Engineer: This site on bacterial Ferredoxin III mixes a strongly acidic loop with basic side chains, hydrophobic patches and exposed backbone. How does a nanobody satisfy all of them together?

The target sequence is: MRVFTTRGGKEWIPRYVFSIDKDNCIGCGRCYKVCGRDVLSLVEQDEDNDEDIKPYMDIANPDNCIGCEACSRVCPKKCFTHMEVQA

The starting nanobody is: QVQLVESGGGLVQPGGSLRLSCAASGIDSDDYYMGWYRQAPGKQRELVARSKGDILYRYADSVKGRFTISRDNDKSTVYLQMNSLKPEDTAVYYCNIRVLDDEHLTWEKSWGQGTQVTVSS

The predicted pose of the binder on its target:
Amino acid sequence: MRVFTTRGGKEWIPRYVFSIDKDNCIGCGRCYKVCGRDVLSLVEQDEDNDEDIKPYMDIANPDNCIGCEACSRVCPKKCFTHMEVQA
Amino acid sequence: QVQLVESGGGLVQPGGSLRLSCAASGIDSDDYYMGWYRQAPGKQRELVARSKGDILYRYADSVKGRFTISRDNDKSTVYLQMNSLKPEDTAVYYCNIRVLDDEHLTWEKSWGQGTQVTVSS
């Protein structure tokens, strides 16, 4: 298990993005803005009527995640699940 | 309230170009979905182009490579650059903006009145 420290020496354990509740997601993009590491991608569901947008956030590049959980903290719908890496 | 005014439509020959503008007022954020839709006589309104800021772009297959959606944040204006126009592009073009209501976490849609584009020889 990898353990990191703050500048002050306190230990913390990364919790990496595991899943997103796509049905609950409203596509606001706050998590995308705060992440900045190309982990997430905003996508749209296919609909017969293109006027009814169904956007959601998807995990595009999970290997870029550093486990900071910033995306979960800004999500107004609490769509994220994070997990520790089992080394 | 969001108000939208489209302009830039008109008559153009096949192969020509037009640039549509959508001036928006009443938006207090740069964080919104913006789009262009079109409706030809006797047909349902269809998506032409849609984006959310710089992080999502979607174009109808029939216009991909020919049309480009963009915006100017300083002017609160959304654009549709239409190149290589075809008679099939003849329609009324509508601007659409969706702004998030932070209180209810819902998207609120606003539509313009439309601008006519006619592609004819």
């Amino acid at each position: 298990m990898r353990v990191f420290t703050t500048r002050g020496g306190k230990e913390w354990i990364p919790r990496y993005v595991f899943s997103i509740d796509k049905d609950n997601c409203i596509g606001c993009g706050r998590c995308y803005k705060v992440c900045g590491r190309d982990v997430l991608s905003l996508v749209e569901q296919d609909e017969d009527n293109d006027e009814d947008i169904k956007p959601y956030m998807d995990i595009a590049n999970p290997d870029n995640c550093i486990g900071c959980e910033a995306c979960s903290r800004v999500c107004p719908k609490k769509c994220f699940t994070h997990m520790e890496v089992q080394a | 309230q969001v108000q939208l005014v489209e302009s830039g439509g008109g008559l153009v020959q096949p192969g020509g170009s037009l640039r549509l503008s959508c001036a928006a007022s009443g938006i207090d954020s740069d964080d919104y979905y913006m789009g262009w839709y079109r409706q030809a006589p006797g047909k349902q309104r269809e998506l032409v182009a849609r984006s959310k800021g710089d992080i999502l772009y979607r174009y109808a297959d029939s216009v991909k490579g020919r049309f480009t959606i963009s915006r100017d944040n300083d002017k609160s204006t959304v654009y549709l650059q239409m190149n290589s126009l075809k008679p099939e592009d003849t329609a009324v073009y509508y601007c659409n903006i969706r702004v998030l209501d932070d209180e209810h976490l819902t998207w609120e849609k606003s539509w313009g009145q439309g601008t006519q584009v006619t592609v004819s020889s």

Analyst: Its substitutions let us examine that position by position. Every structure here is a model, and each verdict on stronger, weaker or similar binding is computed, not measured. Numbering runs sequentially along each chain, without an antibody scheme.

Engineer: What does D102Q do in CDR3?

Analyst: Binder D102 forms a salt bridge with target R30. With glutamine, predicted binding is essentially unchanged, so the starting design stays. Q102 hydrogen-bonds to the same arginine, which suggests that a full charge is dispensable here.

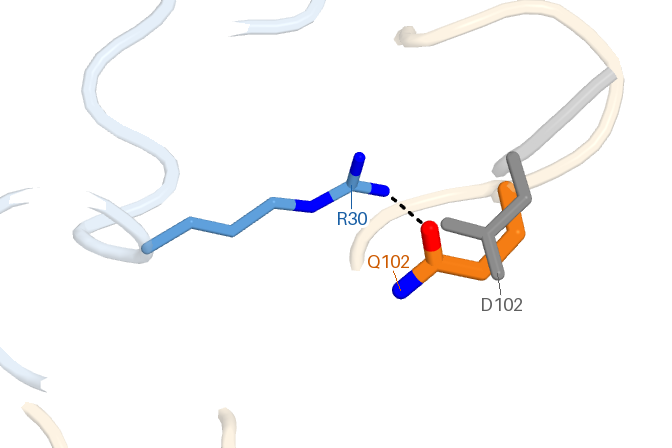
D102Q beside target R30, with the old side chain in gray, the new one in orange and the target in blue. Dashes in these pictures mark polar contacts in a single prediction; the discussion ignores those that don't recur across predictions.

Engineer: And L56F/D102H?

Analyst: In CDR2, L56 rests against target L42 and E44, while D102 has its salt bridge. The pair comes out about level in the prediction and is not kept. F56 also reaches target V43, and H102 hydrogen-bonds to target R30, but their separate effects are unknown.

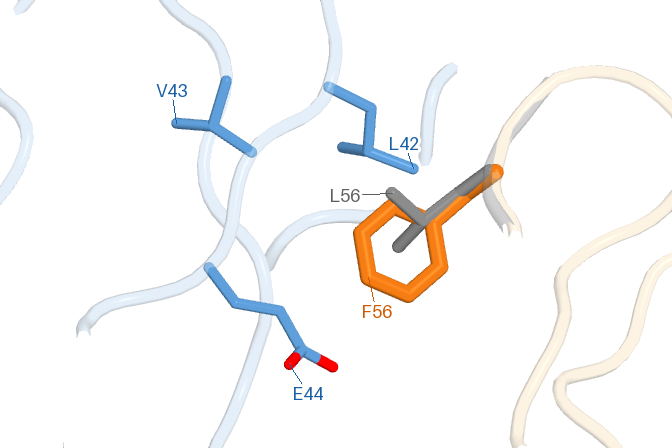
L56F with target L42, V43 and E44.

Engineer: What about reversing a CDR3 charge with R98D?

Analyst: R98 donates a hydrogen bond to the backbone of target E51. The reversal is a predicted gain and becomes the best design so far. Yet D98 has no stable partner on the target. Binder L47 gains a backbone hydrogen bond with target D50, while binder R50 leaves target I53 and binder K109 loses its salt bridge to target D52. These contacts do not explain the gain.

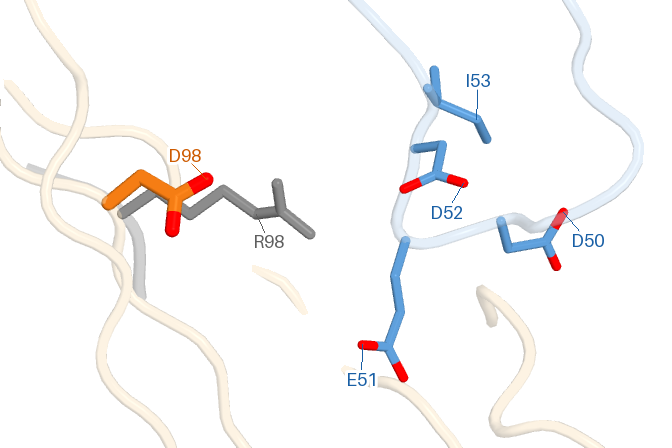
R98D with target D50, E51, D52 and I53.

Engineer: How does I55F fare in CDR2?

Analyst: I55 lies against target Y32 and L42. Phenylalanine comes out behind in the prediction and is dropped. It keeps target Y32 but trades L42 for K33, and the binder's neighbouring K52 and L56 each lose some packing. The rigid ring probably fits this hydrophobic patch less well than the smaller, branched isoleucine.

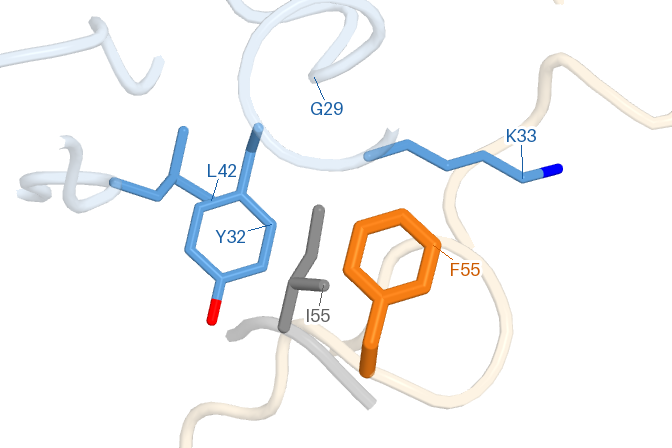
I55F with target G29, Y32, K33 and L42.

Engineer: What happens with D102T?

Analyst: This removes the aspartate paired with target R30. Predicted binding holds about steady, and D102 stays. Threonine only grazes the arginine, while binder R58 picks up contact with target I53. The salt bridge seems to contribute little, perhaps because exposed charges are already well satisfied by water.

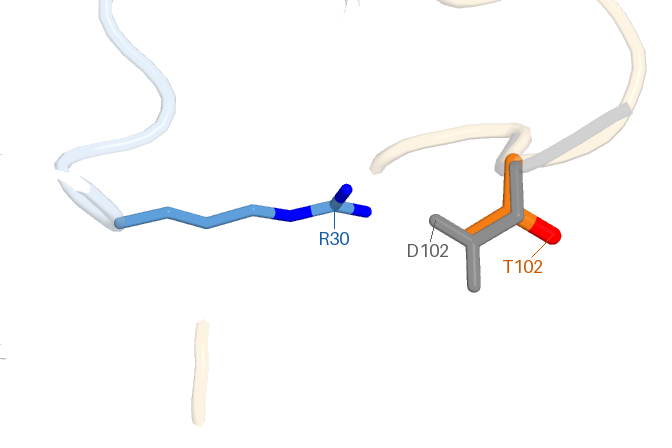
D102T with target R30.

Engineer: And Y33R, in CDR1?

Analyst: Y33 hydrogen-bonds to the backbone of target G27 and nestles against G27, L42 and P55. Predicted binding is reduced, so tyrosine stays. R33 merely brushes target I53 and P55, although binder R58 gains a salt bridge to target D50. Arginine apparently cannot replace a ring that both fills this space and positions a hydrogen bond.

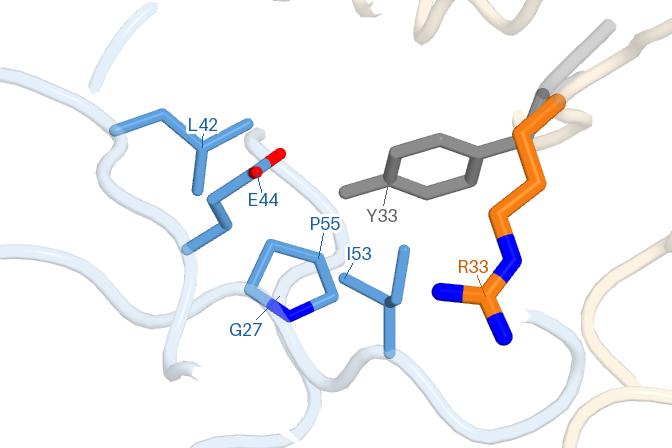
Y33R with target G27, L42, E44, I53 and P55.

Engineer: What does L105D/K109Y do to CDR3?

Analyst: L105 sits against target I26, P76 and K77, whereas K109 now only skims target E51. The result is a large predicted loss, and the pair is discarded. The binder cannot be placed reliably, so there are no new contacts to read. Putting a carboxylate against a largely nonpolar patch is a plausible cause, but K109Y may share the blame.

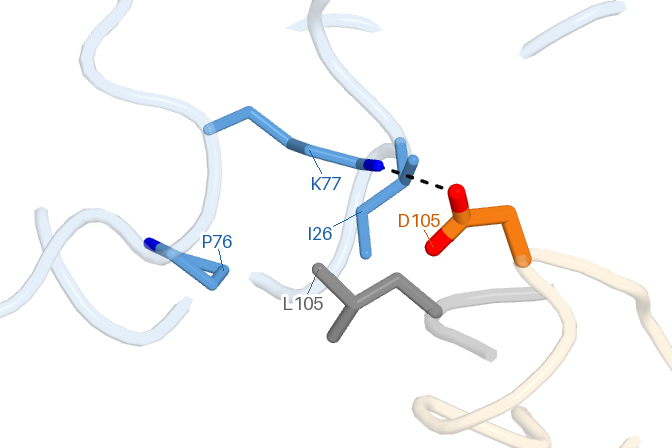
L105D with target I26, P76 and K77.

Engineer: How about L100H/K109R, in the same loop?

Analyst: L100 touches target I26, and K109 has that faint contact with target E51. This design falls far behind in the prediction and is also dropped. Its position on the target is again uncertain. Polar histidine may cover the isoleucine poorly, though its effect cannot be separated from the arginine's.

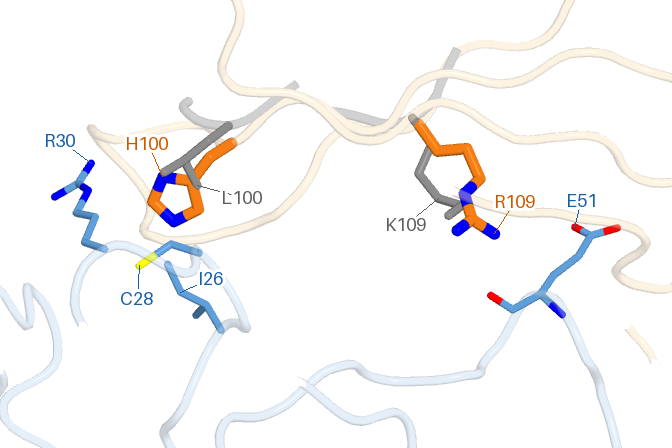
L100H/K109R laid onto the earlier design's pose, with target I26, C28, R30 and E51.

Engineer: What does Y33H give?

Analyst: It replaces the tyrosine that bonds to target G27 and contacts L42 and P55. Histidine brings a predicted loss, so Y33 remains. The smaller ring hardly reaches target G27 and P55. Nearby contacts shift too: binder D31 pairs with target R30, and binder K52 loses its hydrogen bond to target C28. Taken with Y33R, this suggests that tyrosine's shape and reach matter, beyond simply being aromatic.

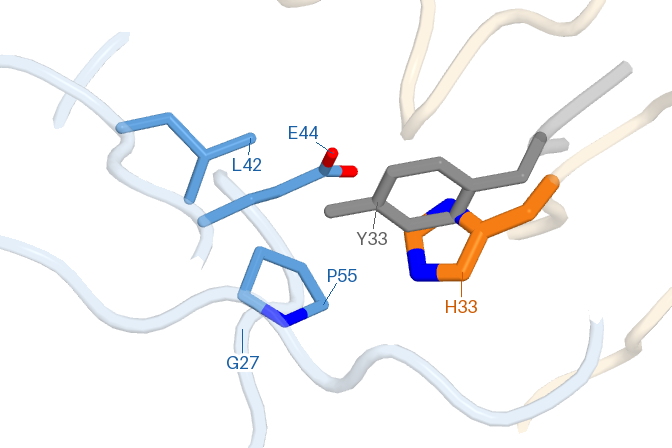
Y33H with target G27, L42, E44 and P55.

Engineer: And L105Y on its own?

Analyst: Leucine covers target I26, P76 and K77. The prediction shows no real change, and L105 is retained. Tyrosine covers the same residues, so the position seems to accept a larger side chain that still offers nonpolar surface.

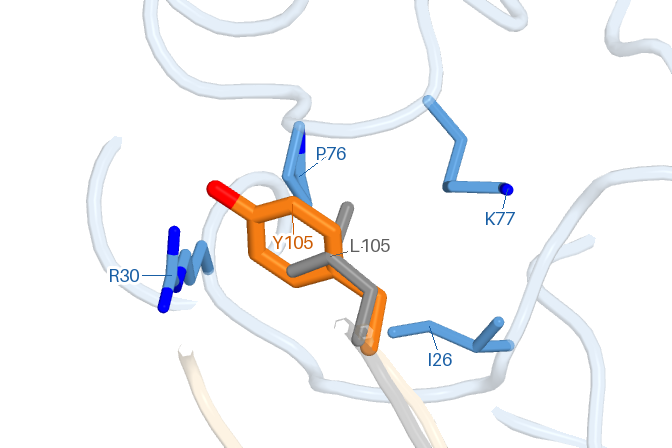
L105Y with target I26, R30, P76 and K77.

Engineer: What follows from K52L in CDR2?

Analyst: K52 hydrogen-bonds to the backbone of target C28 and lies along C28 and L42. Leucine comes out ahead in the prediction and joins R98D in the best design so far. L52 keeps only the packing against target C28. Binder D31 now forms a salt bridge with target R30, and binder Y33 meets target K54, while framework Y37 and L47 release target D50. Perhaps leucine avoids the cost of partly burying a charge, or lets the loops settle more favorably.

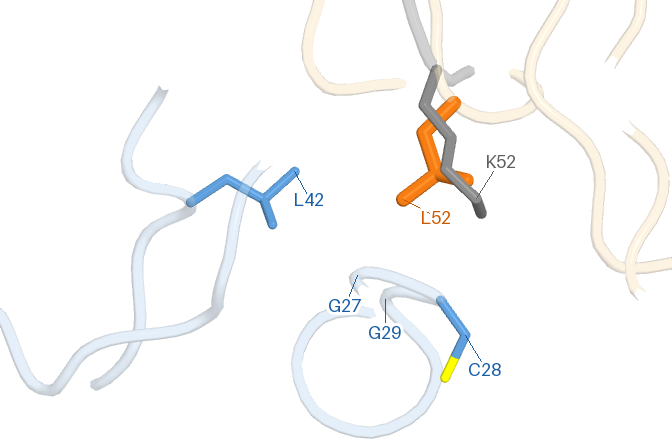
K52L with target G27, C28, G29 and L42.

Engineer: How does K109H compare with that?

Analyst: In this design, K109 contacts target E51 and bonds to its backbone, pairs with target D52, and sits near the like charge of target K54. Predicted binding is about the same with histidine, so lysine stays. H109 touches and hydrogen-bonds to target D52. Lost attraction may be balanced by relieved repulsion.

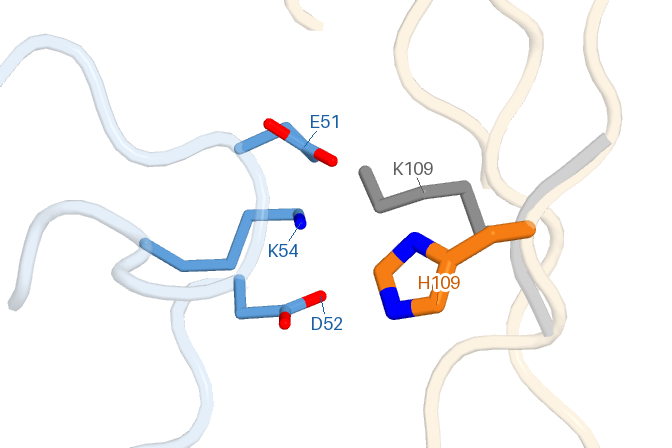
K109H with target E51, D52 and K54.

Engineer: What about D31E/L56Y, across CDR1 and CDR2?

Analyst: D31 has its salt bridge to target R30, and L56 currently touches target Y32 and L42. Predicted binding is improved, and both substitutions enter the best design so far. E31 preserves the bridge, while Y56 spreads across target L42, E44 and P55. Binder R50 gains a hydrogen bond to the backbone of target I53, though it approaches the positive target K54, and binder L52 leaves target C28. The broader ring or the longer acid could be helping; neither is tested alone.

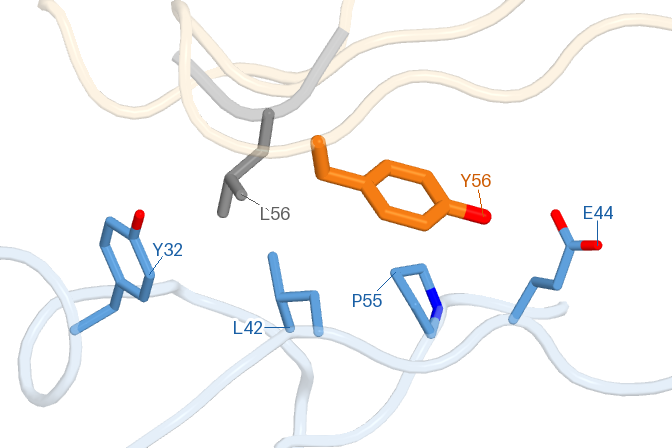
L56Y with target Y32, L42, E44 and P55.

Engineer: And D98G?

Analyst: By now, D98 lies against target K54 and forms a salt bridge with it. Glycine comes out behind in the prediction, so aspartate stays. G98 scarcely reaches target I53. Binder Y33 and W107 gain contact with that isoleucine, but Y33 loses target K54 and binder R50 loses its backbone hydrogen bond. The aspartate probably helps hold the target lysine in place, and glycine may also loosen the loop.

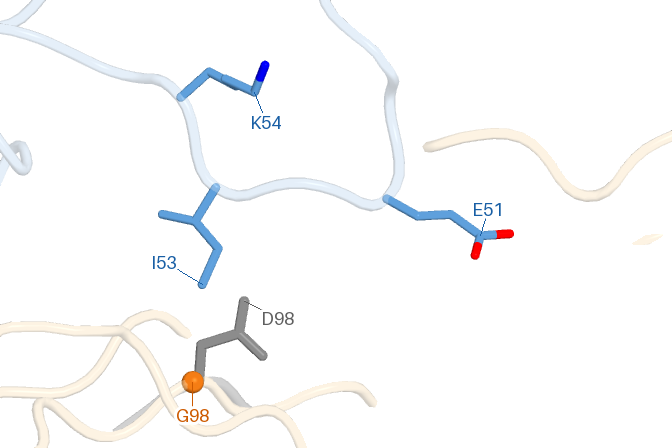
D98G with target E51, I53 and K54.

Engineer: What does D28Y/E103Y change?

Analyst: Neither D28 in CDR1 nor E103 in CDR3 has a lasting contact with the target. The prediction is roughly a tie, and the pair is not adopted. The tyrosines find no steady partner either, so the added aromatic surface presumably goes unused.

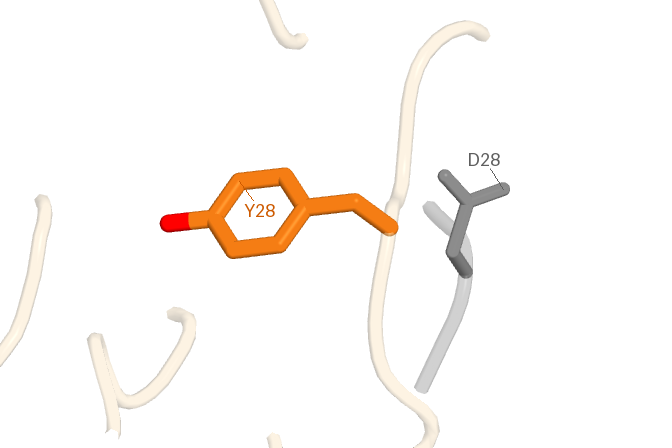
D28Y, with no target residue close enough to be drawn.

Engineer: How does D98I/W107R fare?

Analyst: D98 pairs with target K54. W107, also in CDR3, leans on that lysine and target C28, and hydrogen-bonds to the backbone of target I26. Predicted binding is sharply reduced, and neither substitution is kept. I98 has no stable contact, while R107 retains only target K54. Binder Y33 loses that lysine, and binder R50 loses its bond to target I53. Removing an acid and adding a positive charge beside a lysine is likely unfavorable, as is losing the tryptophan's hydrogen bond, but the shares are unknown.

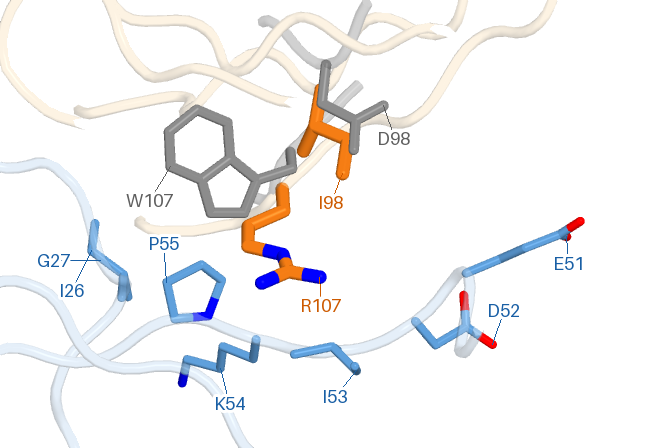
D98I/W107R with target I26, G27, E51, D52, I53, K54 and P55.

Engineer: And M34S/G53E?

Analyst: Binder M34 in CDR1 and G53 in CDR2 make no consistent target contact. Predicted binding stays much the same, so both remain. S34 is still unengaged, whereas E53 forms a salt bridge with target K33, and binder I55 gains contact with target G29. The new ion pair may only repay the cost of shedding water, or M34S may offset it.

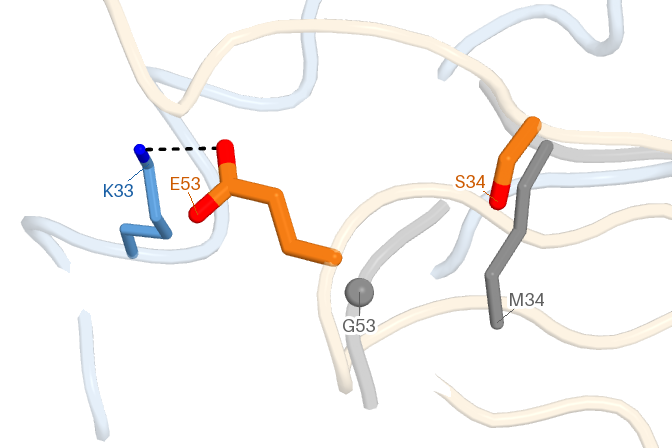
M34S/G53E with target K33.

Engineer: Which design is best overall?

Analyst: The one carrying D31E/K52L/L56Y/R98D. It comes out far ahead of the start in the prediction, and its interface is modelled with confidence.

Its sequence is: QVQLVESGGGLVQPGGSLRLSCAASGIDSDEYYMGWYRQAPGKQRELVARSLGDIYYRYADSVKGRFTISRDNDKSTVYLQMNSLKPEDTAVYYCNIDVLDDEHLTWEKSWGQGTQVTVSS

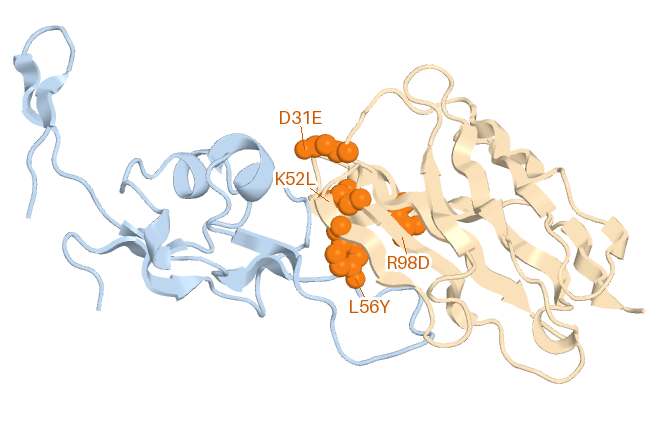
The whole final complex, with the target in pale blue, the binder in pale orange and the side chains of D31E/K52L/L56Y/R98D as orange spheres.

Engineer: So what does this target want from a binder?

Analyst: The predictions favor aromatic side chains that combine packing with a hydrogen bond to exposed backbone: binder Y33 at target G27, and probably binder W107 at target I26. Around them they favor fitted nonpolar surface, with binder I55 against target Y32 and L42, and leucine over lysine at binder position 52. Binder L100 and L105 cover target I26, and tyrosine also serves at 105. Binder Y56, spanning target L42, E44 and P55, is favored together with binder E31 facing target R30.

Charge is best matched locally. Binder R45 and R58 pair with the target's acidic loop, but target K54 lies in that same loop, and aspartate is the preferred residue tried opposite it at binder position 98. Salt bridges from binder positions 102 and 53 appear to add little.

The predictions argue against arginine or histidine at binder position 33, phenylalanine at 55 and removing the acid at 98. They also caution against histidine at 100, aspartate at 105 and arginine at 107, although that evidence comes only from paired substitutions.